User: The target is a DUF4403 family protein from Chitinophagaceae.

Target sequence: MSQSTTFSQRVNELFFGVDISNKSASLLDSLLSIPQLHHSDNGVRQWNLNVAMEMKSDKAWSSRHQFSFSESPLPDLQIEMGTIEVTLGETDSVKKLLNLNWHVQFSDKVSATKYFDKLKQLFGDLATKKKFEKDKDIGNIAQFSTRNPVDTGVRDITLFLGKSPMTNKYQVSLMLGTEFMDE

Starting binder: NPIIELLESYLRRAESTKDPEEVFEVIKELIKVYQRTSSDEIKAIASKYLSKARKAYRLRLEEQDNQ

Folding the sequences together gives this model.
Amino acid sequence: MSQSTTFSQRVNELFFGVDISNKSASLLDSLLSIPQLHHSDNGVRQWNLNVAMEMKSDKAWSSRHQFSFSESPLPDLQIEMGTIEVTLGETDSVKKLLNLNWHVQFSDKVSATKYFDKLKQLFGDLATKKKFEKDKDIGNIAQFSTRNPVDTGVRDITLFLGKSPMTNKYQVSLMLGTEFMDE
Amino acid sequence: NPIIELLESYLRRAESTKDPEEVFEVIKELIKVYQRTSSDEIKAIASKYLSKARKAYRLRLEEQDNQ
Repeated sequence: MSQSTTFSQRVNELFFGVDISNKSASLLDSLLSIPQLHHSDNGVRQWNLNVAMEMKSDKAWSSRHQFSFSESPLPDLQIEMGTIEVTLGETDSVKKLLNLNWHVQFSDKVSATKYFDKLKQLFGDLATKKKFEKDKDIGNIAQFSTRNPVDTGVRDITLFLGKSPMTNKYQVSLMLGTEFMDE
Repeated sequence: NPIIELLESYLRRAESTKDPEEVFEVIKELIKVYQRTSSDEIKAIASKYLSKARKAYRLRLEEQDNQ
């Protein structure tokens, strides 16, 4: 019996139960253990000034990991394909989560809209602040915030539903980044 | 790189304003950059700045609630 449903718990469900509040390399190990996820590493190790500044080291690089899935983490909903993107900043002695993003792609607008509406319901039921907007370039945007003191992980989320210019398919996205949890 | 400079200006705007609606406009611009780039570096920066802008948005809303 759930005592306290939180934004973090809802986000963890989208990540197949992995605790996304873990900001270390163990998040990657947790994702690697999920049978619904297929790891594809399409990133090359890269040095750049942003990573060096973030890691406070001129001997730092980023590594990018991508996981794909075909089964919706939400029950009774279908997706064409889903993607989880993890970017780590690394030095010889430290690994740090730089970005964490979640996307699902659909073959048609109706399926995408149903999925987006379900997510709006799930986060909207927990939110203290909500903002919905339709933007001609992005599509539909839903911003949710919570002031629930029990939720020490994710307090803000942005969901968007739009047509990807890269694939010409409808996509629902949740982007978390490095600041999605309080410091 | 002019896109990185643009992203930096967006973040400065989001963090310096007291108006949550202006911060939300920045959030929208960051999403647009993320959607339209094929650069992994630009995507990562846009995602990071979006996270910071969302935090700024929440803080501005909390300030309004406390007044």

All structures and binding outcomes here are computed predictions, not measurements.

Binder E21 forms a salt bridge with target K131. True or false: with E21Y, the binder is predicted to bind less well.

Model: True, much less well. No reliable pose emerges, possibly because tyrosine cannot supply the charge that pairs with K131.

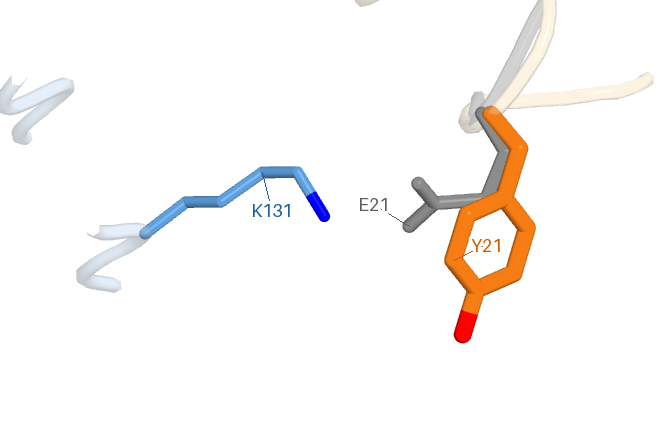
E21Y overlaid on the earlier pose near K131, with the old side chain gray, the new one orange and target residues blue. Each close-up shows one of several predicted models, with close polar atoms joined by dashes; only those that persist from model to model count as bonds in the text.

User: Binder S51 lies against target G177 and E179 and hydrogen-bonds to the L176 and E179 backbone. Is predicted binding lost with S51K?

Model: Yes, it declines sharply, leaving no dependable pose. Lysine is probably too long for a spot so near the target's backbone.

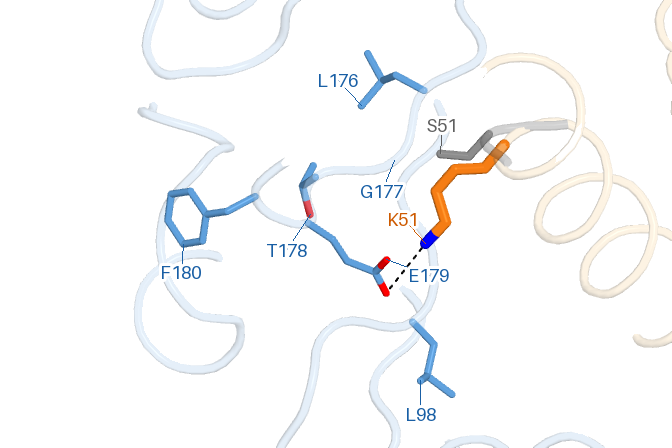
S51K beside target L176, G177 and E179.

User: Might E21L, at the position pairing with target K131, be expected to bind more poorly?

Model: Yes, far poorer binding is expected, with no convincing pose. Both uncharged replacements fare badly, suggesting that the salt bridge matters.

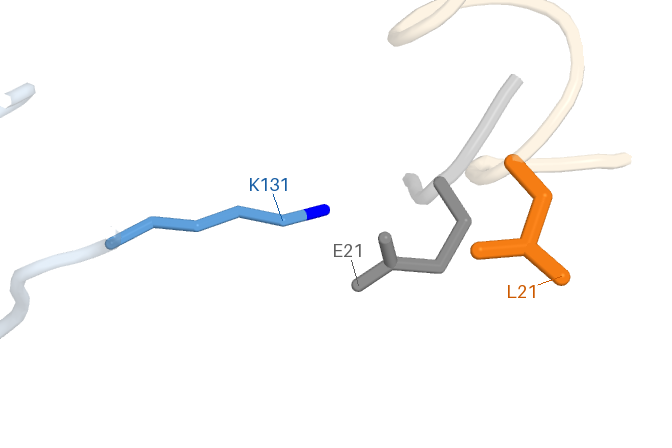
E21L near target K131.

User: Binder R58 pairs with target D156 but also rests against the like-charged R155. Would swapping in R58E improve our hit?

Model: No, a setback is predicted. E58 hydrogen-bonds to target S145, but the salt bridge goes, as do binder contacts with Q143 and K129. Losing the D156 pairing likely outweighs any relief from R155.

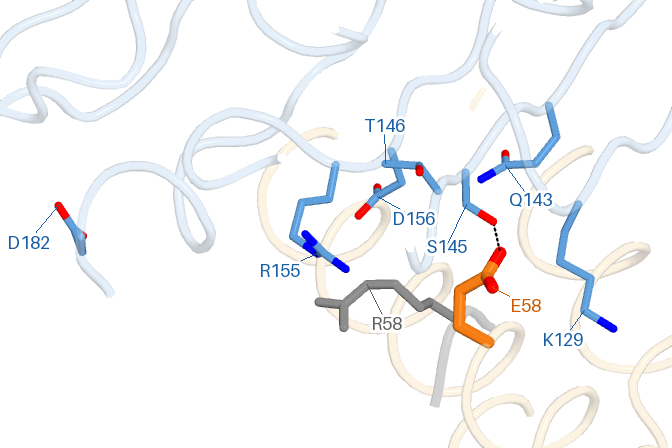
R58E with target S145, R155 and D156.

User: Binder R36 only grazes target D137 and P165. Is the binder improved by R36K?

Model: It appears so in the model, and this variant becomes the current lead. K36 has no lasting target contact, so the contacts don't explain the gain.

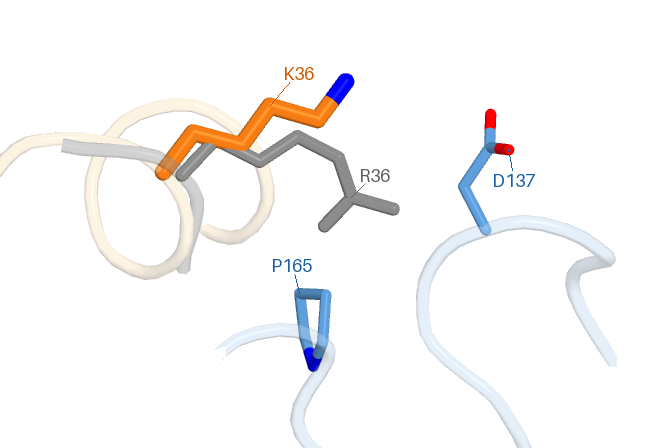
R36K near target D137 and P165.

User: Binder F24 rests on target K131, E133 and Q143. Is the F24Q variant predicted to bind more strongly?

Model: No, far more weakly, without a trustworthy pose. The ring probably covers the carbon stretches of these polar side chains as glutamine cannot.

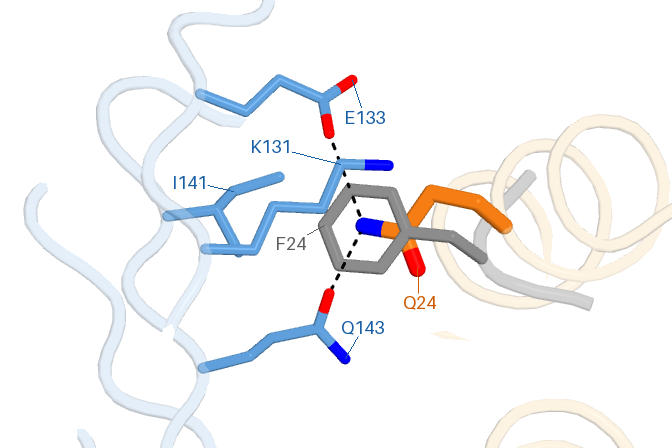
F24Q among target K131, E133, I141 and Q143.

User: Binder Q35 sits against target F160. True or false: Q35L is predicted to bind less well than the current lead.

Model: False; it should bind about as well. Leucine also meets F160, though binder K28 loses its salt bridge to target D135. Either side chain seems able to cover the ring, and Q35 stays.

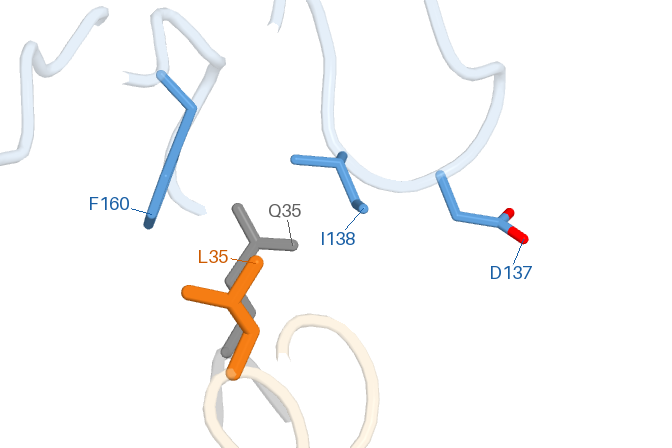
Q35L beside target F160.

User: Binder L61 leans on target K129. Is predicted binding lost with L61V?

Model: Yes, it falls steeply. Valine still touches K129, but binder S51 loses its hydrogen bond to target L176. Valine's shorter reach and weaker helix preference may contribute, though the contacts hardly explain so large a drop.

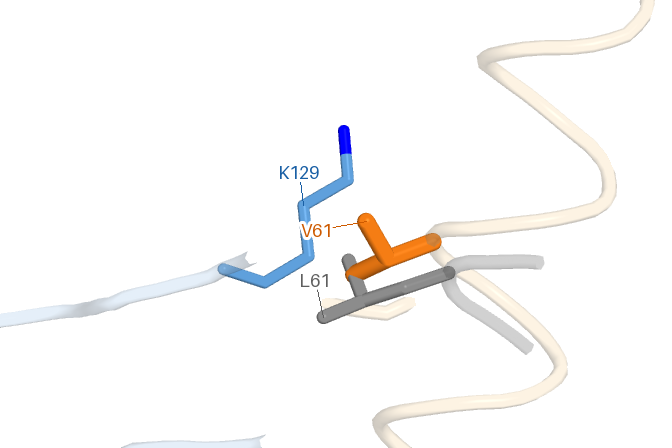
L61V against target K129.

User: Might L61D, facing that same lysine, be expected to bind more poorly?

Model: Yes, much poorer binding is expected. D61 gains a salt bridge to K129, but binder R54 loses contact with target Q143, and binder R58 with S145 and R155. Like valine, aspartate is shorter and less suited to a helix than leucine, which may matter more than charge.

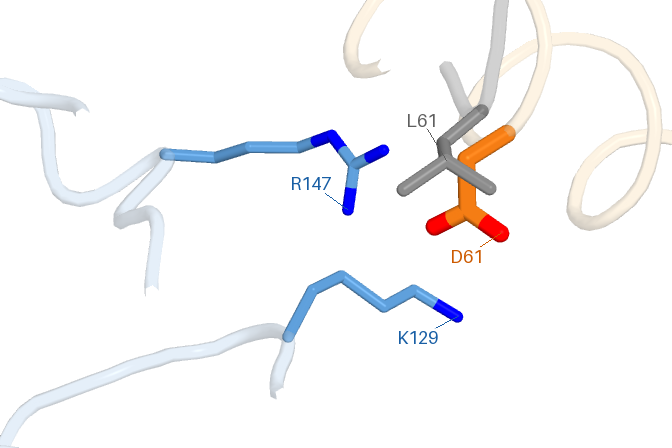
L61D with target K129 and R147.

User: Binder R54 touches target Q143, D156 and T158 and hydrogen-bonds to the M175 and L176 backbone. Would R54H improve our hit?

Model: No, the prediction is a setback. Histidine bonds to Q143 and T158 instead, and binder S51 also loses its bond to L176. The stiff ring may be unable to reach the target's backbone.

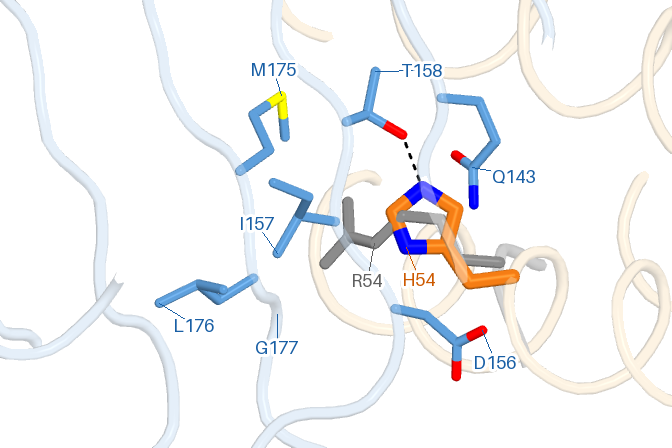
R54H among target Q143, T158, M175 and L176.

User: Binder D40 makes a salt bridge with target R64. Is the binder improved by D40A?

Model: It appears not; modelled binding worsens greatly. Alanine keeps no stable target contact, so this charge pair is probably an anchor.

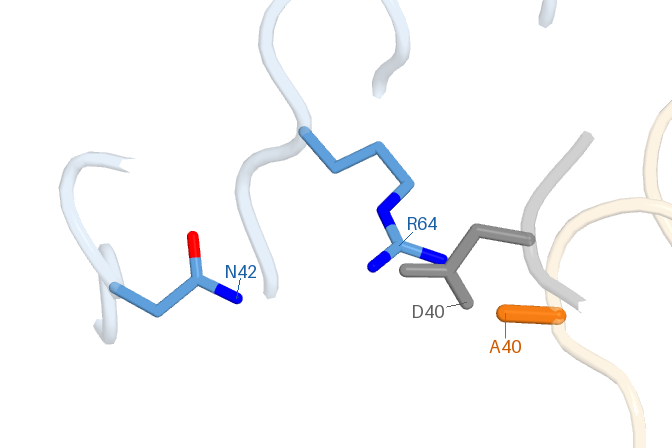
D40A near target N42 and R64.

User: Binder K48 hydrogen-bonds to target N50 and pairs with target E54, while binder Y57 touches Q143. Is K48G/Y57W predicted to bind more strongly?

Model: Yes, and it becomes the current lead. The G48 backbone bonds to target N99, and W57 spreads across K129, K130, K131 and Q143. Binder F24 also reaches I141, and binder K52 takes over the pairing with target E54. The larger ring may help, but this variant alone cannot separate the two mutations.

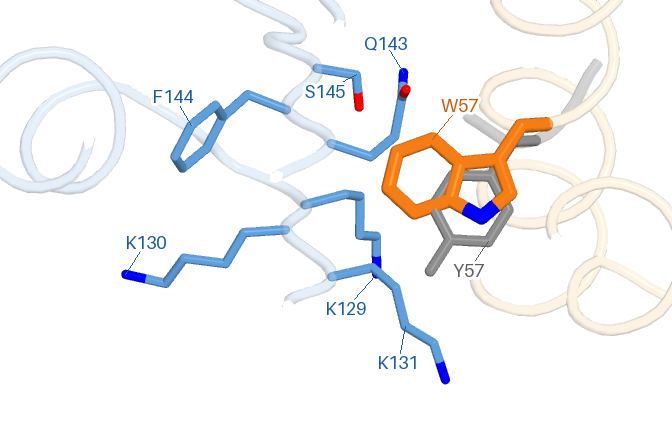
Y57W with target K129, K130, K131 and Q143.

User: Binder W57 now covers those three lysines and Q143. True or false: reverting it with W57Y weakens predicted binding.

Model: True. Tyrosine keeps only Q143, and binder F24 loses I141. Since G48 is unchanged, this isolates a benefit from tryptophan, likely its broader surface. W57 stays.

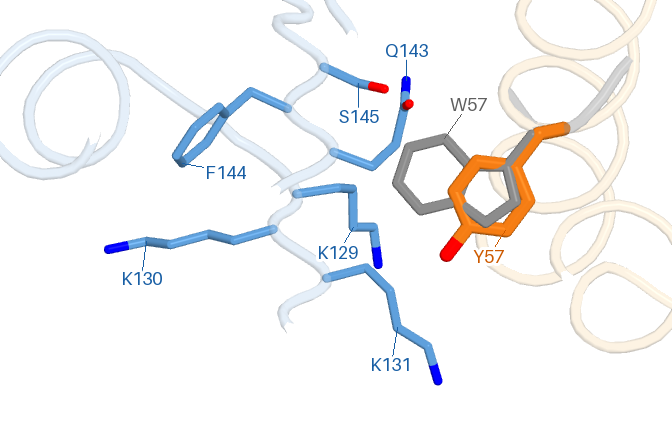
W57Y with target K129, K130, K131 and Q143.

User: Binder K52 pairs with target E54. Is predicted binding lost with K52T?

Model: No, it's preserved. Threonine only brushes target E54, and binder S47 loses a hydrogen bond to N99. The salt bridge seems dispensable, though the current lead keeps K52.

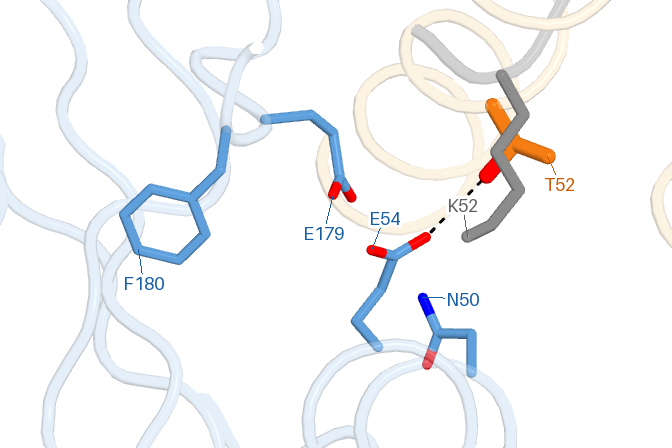
K52T near target E54 and E179.

User: Binder D40 pairs with target R64, and binder R58 pairs with D156 while touching S145 and R155. Might D40G/R58L be expected to bind more poorly?

Model: Yes, far more poorly. G40 hardly reaches R64, and L58 rests on K129 and S145, so both salt bridges vanish. Earlier single mutations at each position also hurt, so either could be responsible.

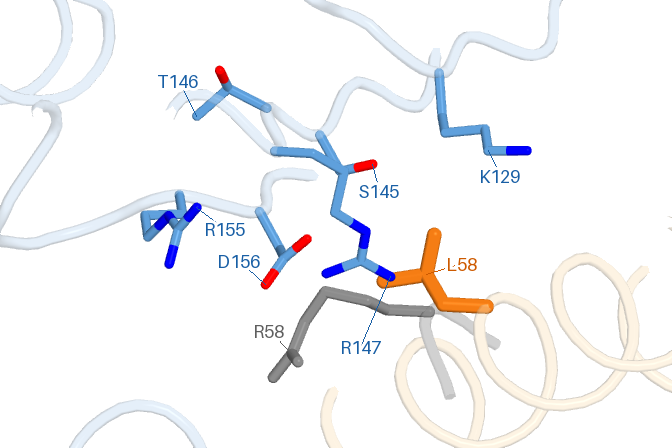
R58L with target K129, S145, R155 and D156.

User: Binder G48 bonds through its backbone to target N99, and binder K55 skims D156 and E183. Would G48H/K55T improve our hit?

Model: No, it's predicted to be a lateral change, so the current lead stands. H48 keeps the backbone bond and adds a hydrogen bond to target E54, while T55 makes little contact. Both positions may be tolerant, unless the effects cancel.

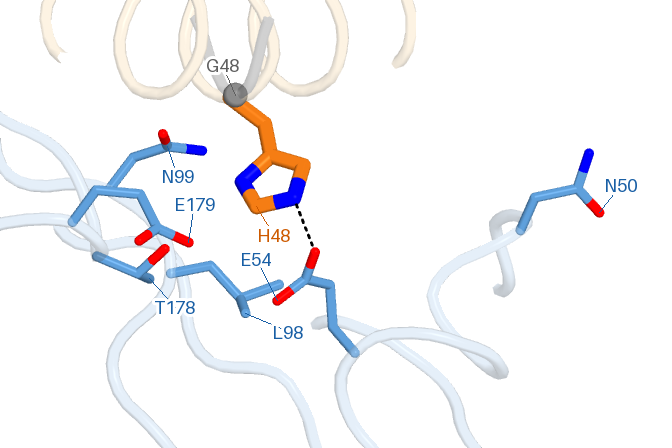
G48H near target E54 and N99.

User: In the current lead, binder R54 touches target Q143, D156, I157 and L176 and hydrogen-bonds to T158. Is the binder improved by R54Q?

Model: It appears so in the prediction, making this the current lead. Glutamine keeps D156 and T158 and bonds to the M175 and G177 backbone. Binder S51 gains a bond to T178, and binder K52 a salt bridge to E179. A compact, flexible amide may reach backbone groups that histidine's ring misses.

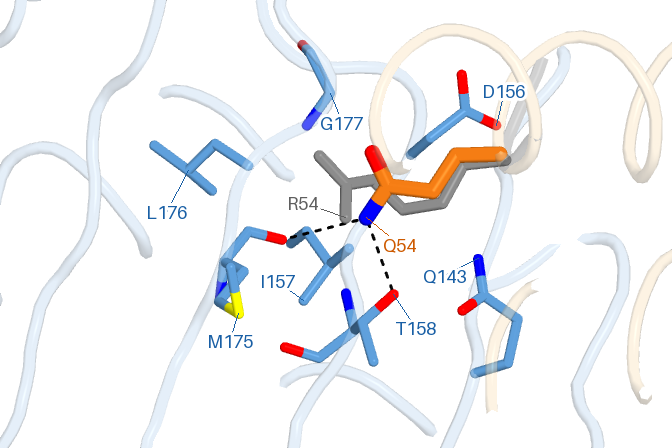
R54Q among target D156, T158, M175 and G177.

User: Binder K52 now pairs with target E54 and E179. Is K52H predicted to bind more strongly?

Model: No, it appears comparable, and K52 stays. Histidine trades both salt bridges for a hydrogen bond to target E54, while binder D40 gains contact with N42, and binder Y49 with N50. As with threonine, positive charge seems optional here.

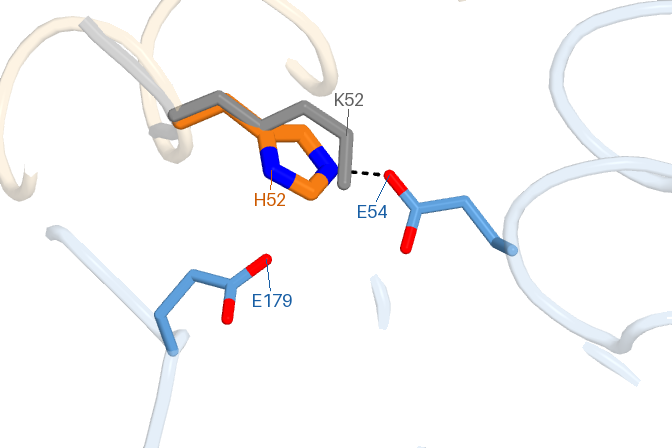
K52H with target E54 and E179.

User: Which design is best overall, and what does this target want?

Model: The best is R36K/K48G/R54Q/Y57W, predicted to bind far better than the start.

Final binder: NPIIELLESYLRRAESTKDPEEVFEVIKELIKVYQKTSSDEIKAIASGYLSKAQKAWRLRLEEQDNQ

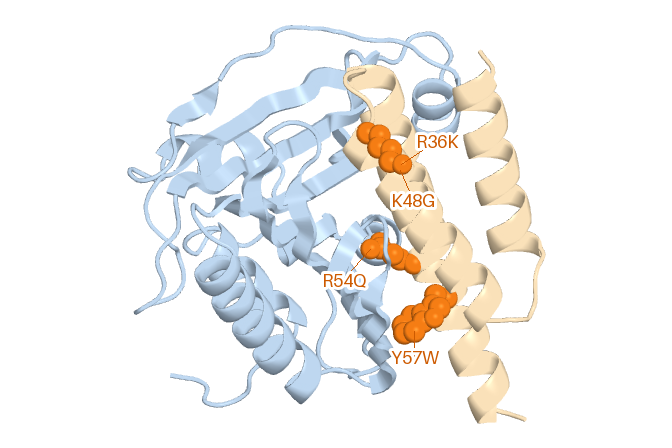
The final complex, with the target pale blue, the binder pale orange and side chains that differ from the start as orange spheres.

The predictions favor acidic residues at binder positions 21 and 40, facing target K131 and R64, and arginine at 58, facing D156. They favor broad rings, F24 and W57, over the target's K129 to E133 stretch and Q143, with leucine at 61 against K129. Near the target's M175 to E179 backbone, they favor small serine at 51 and glutamine at 54.

In the final model, binder K28 and K32 also pair with the acidic patch of E133, D135 and D137, while binder I31, Y34 and L50 cover I138, F160 and M175, though no variant probes those positions. Binder positions 35 and 52, and possibly 48 and 55, allow some variety, and lysine is preferred to arginine at 36 for unclear reasons.

The changes to avoid, by these predictions, are removing the charges at 21, 40 or 58, shrinking 24, 57 or 61, crowding 51 and placing histidine at 54.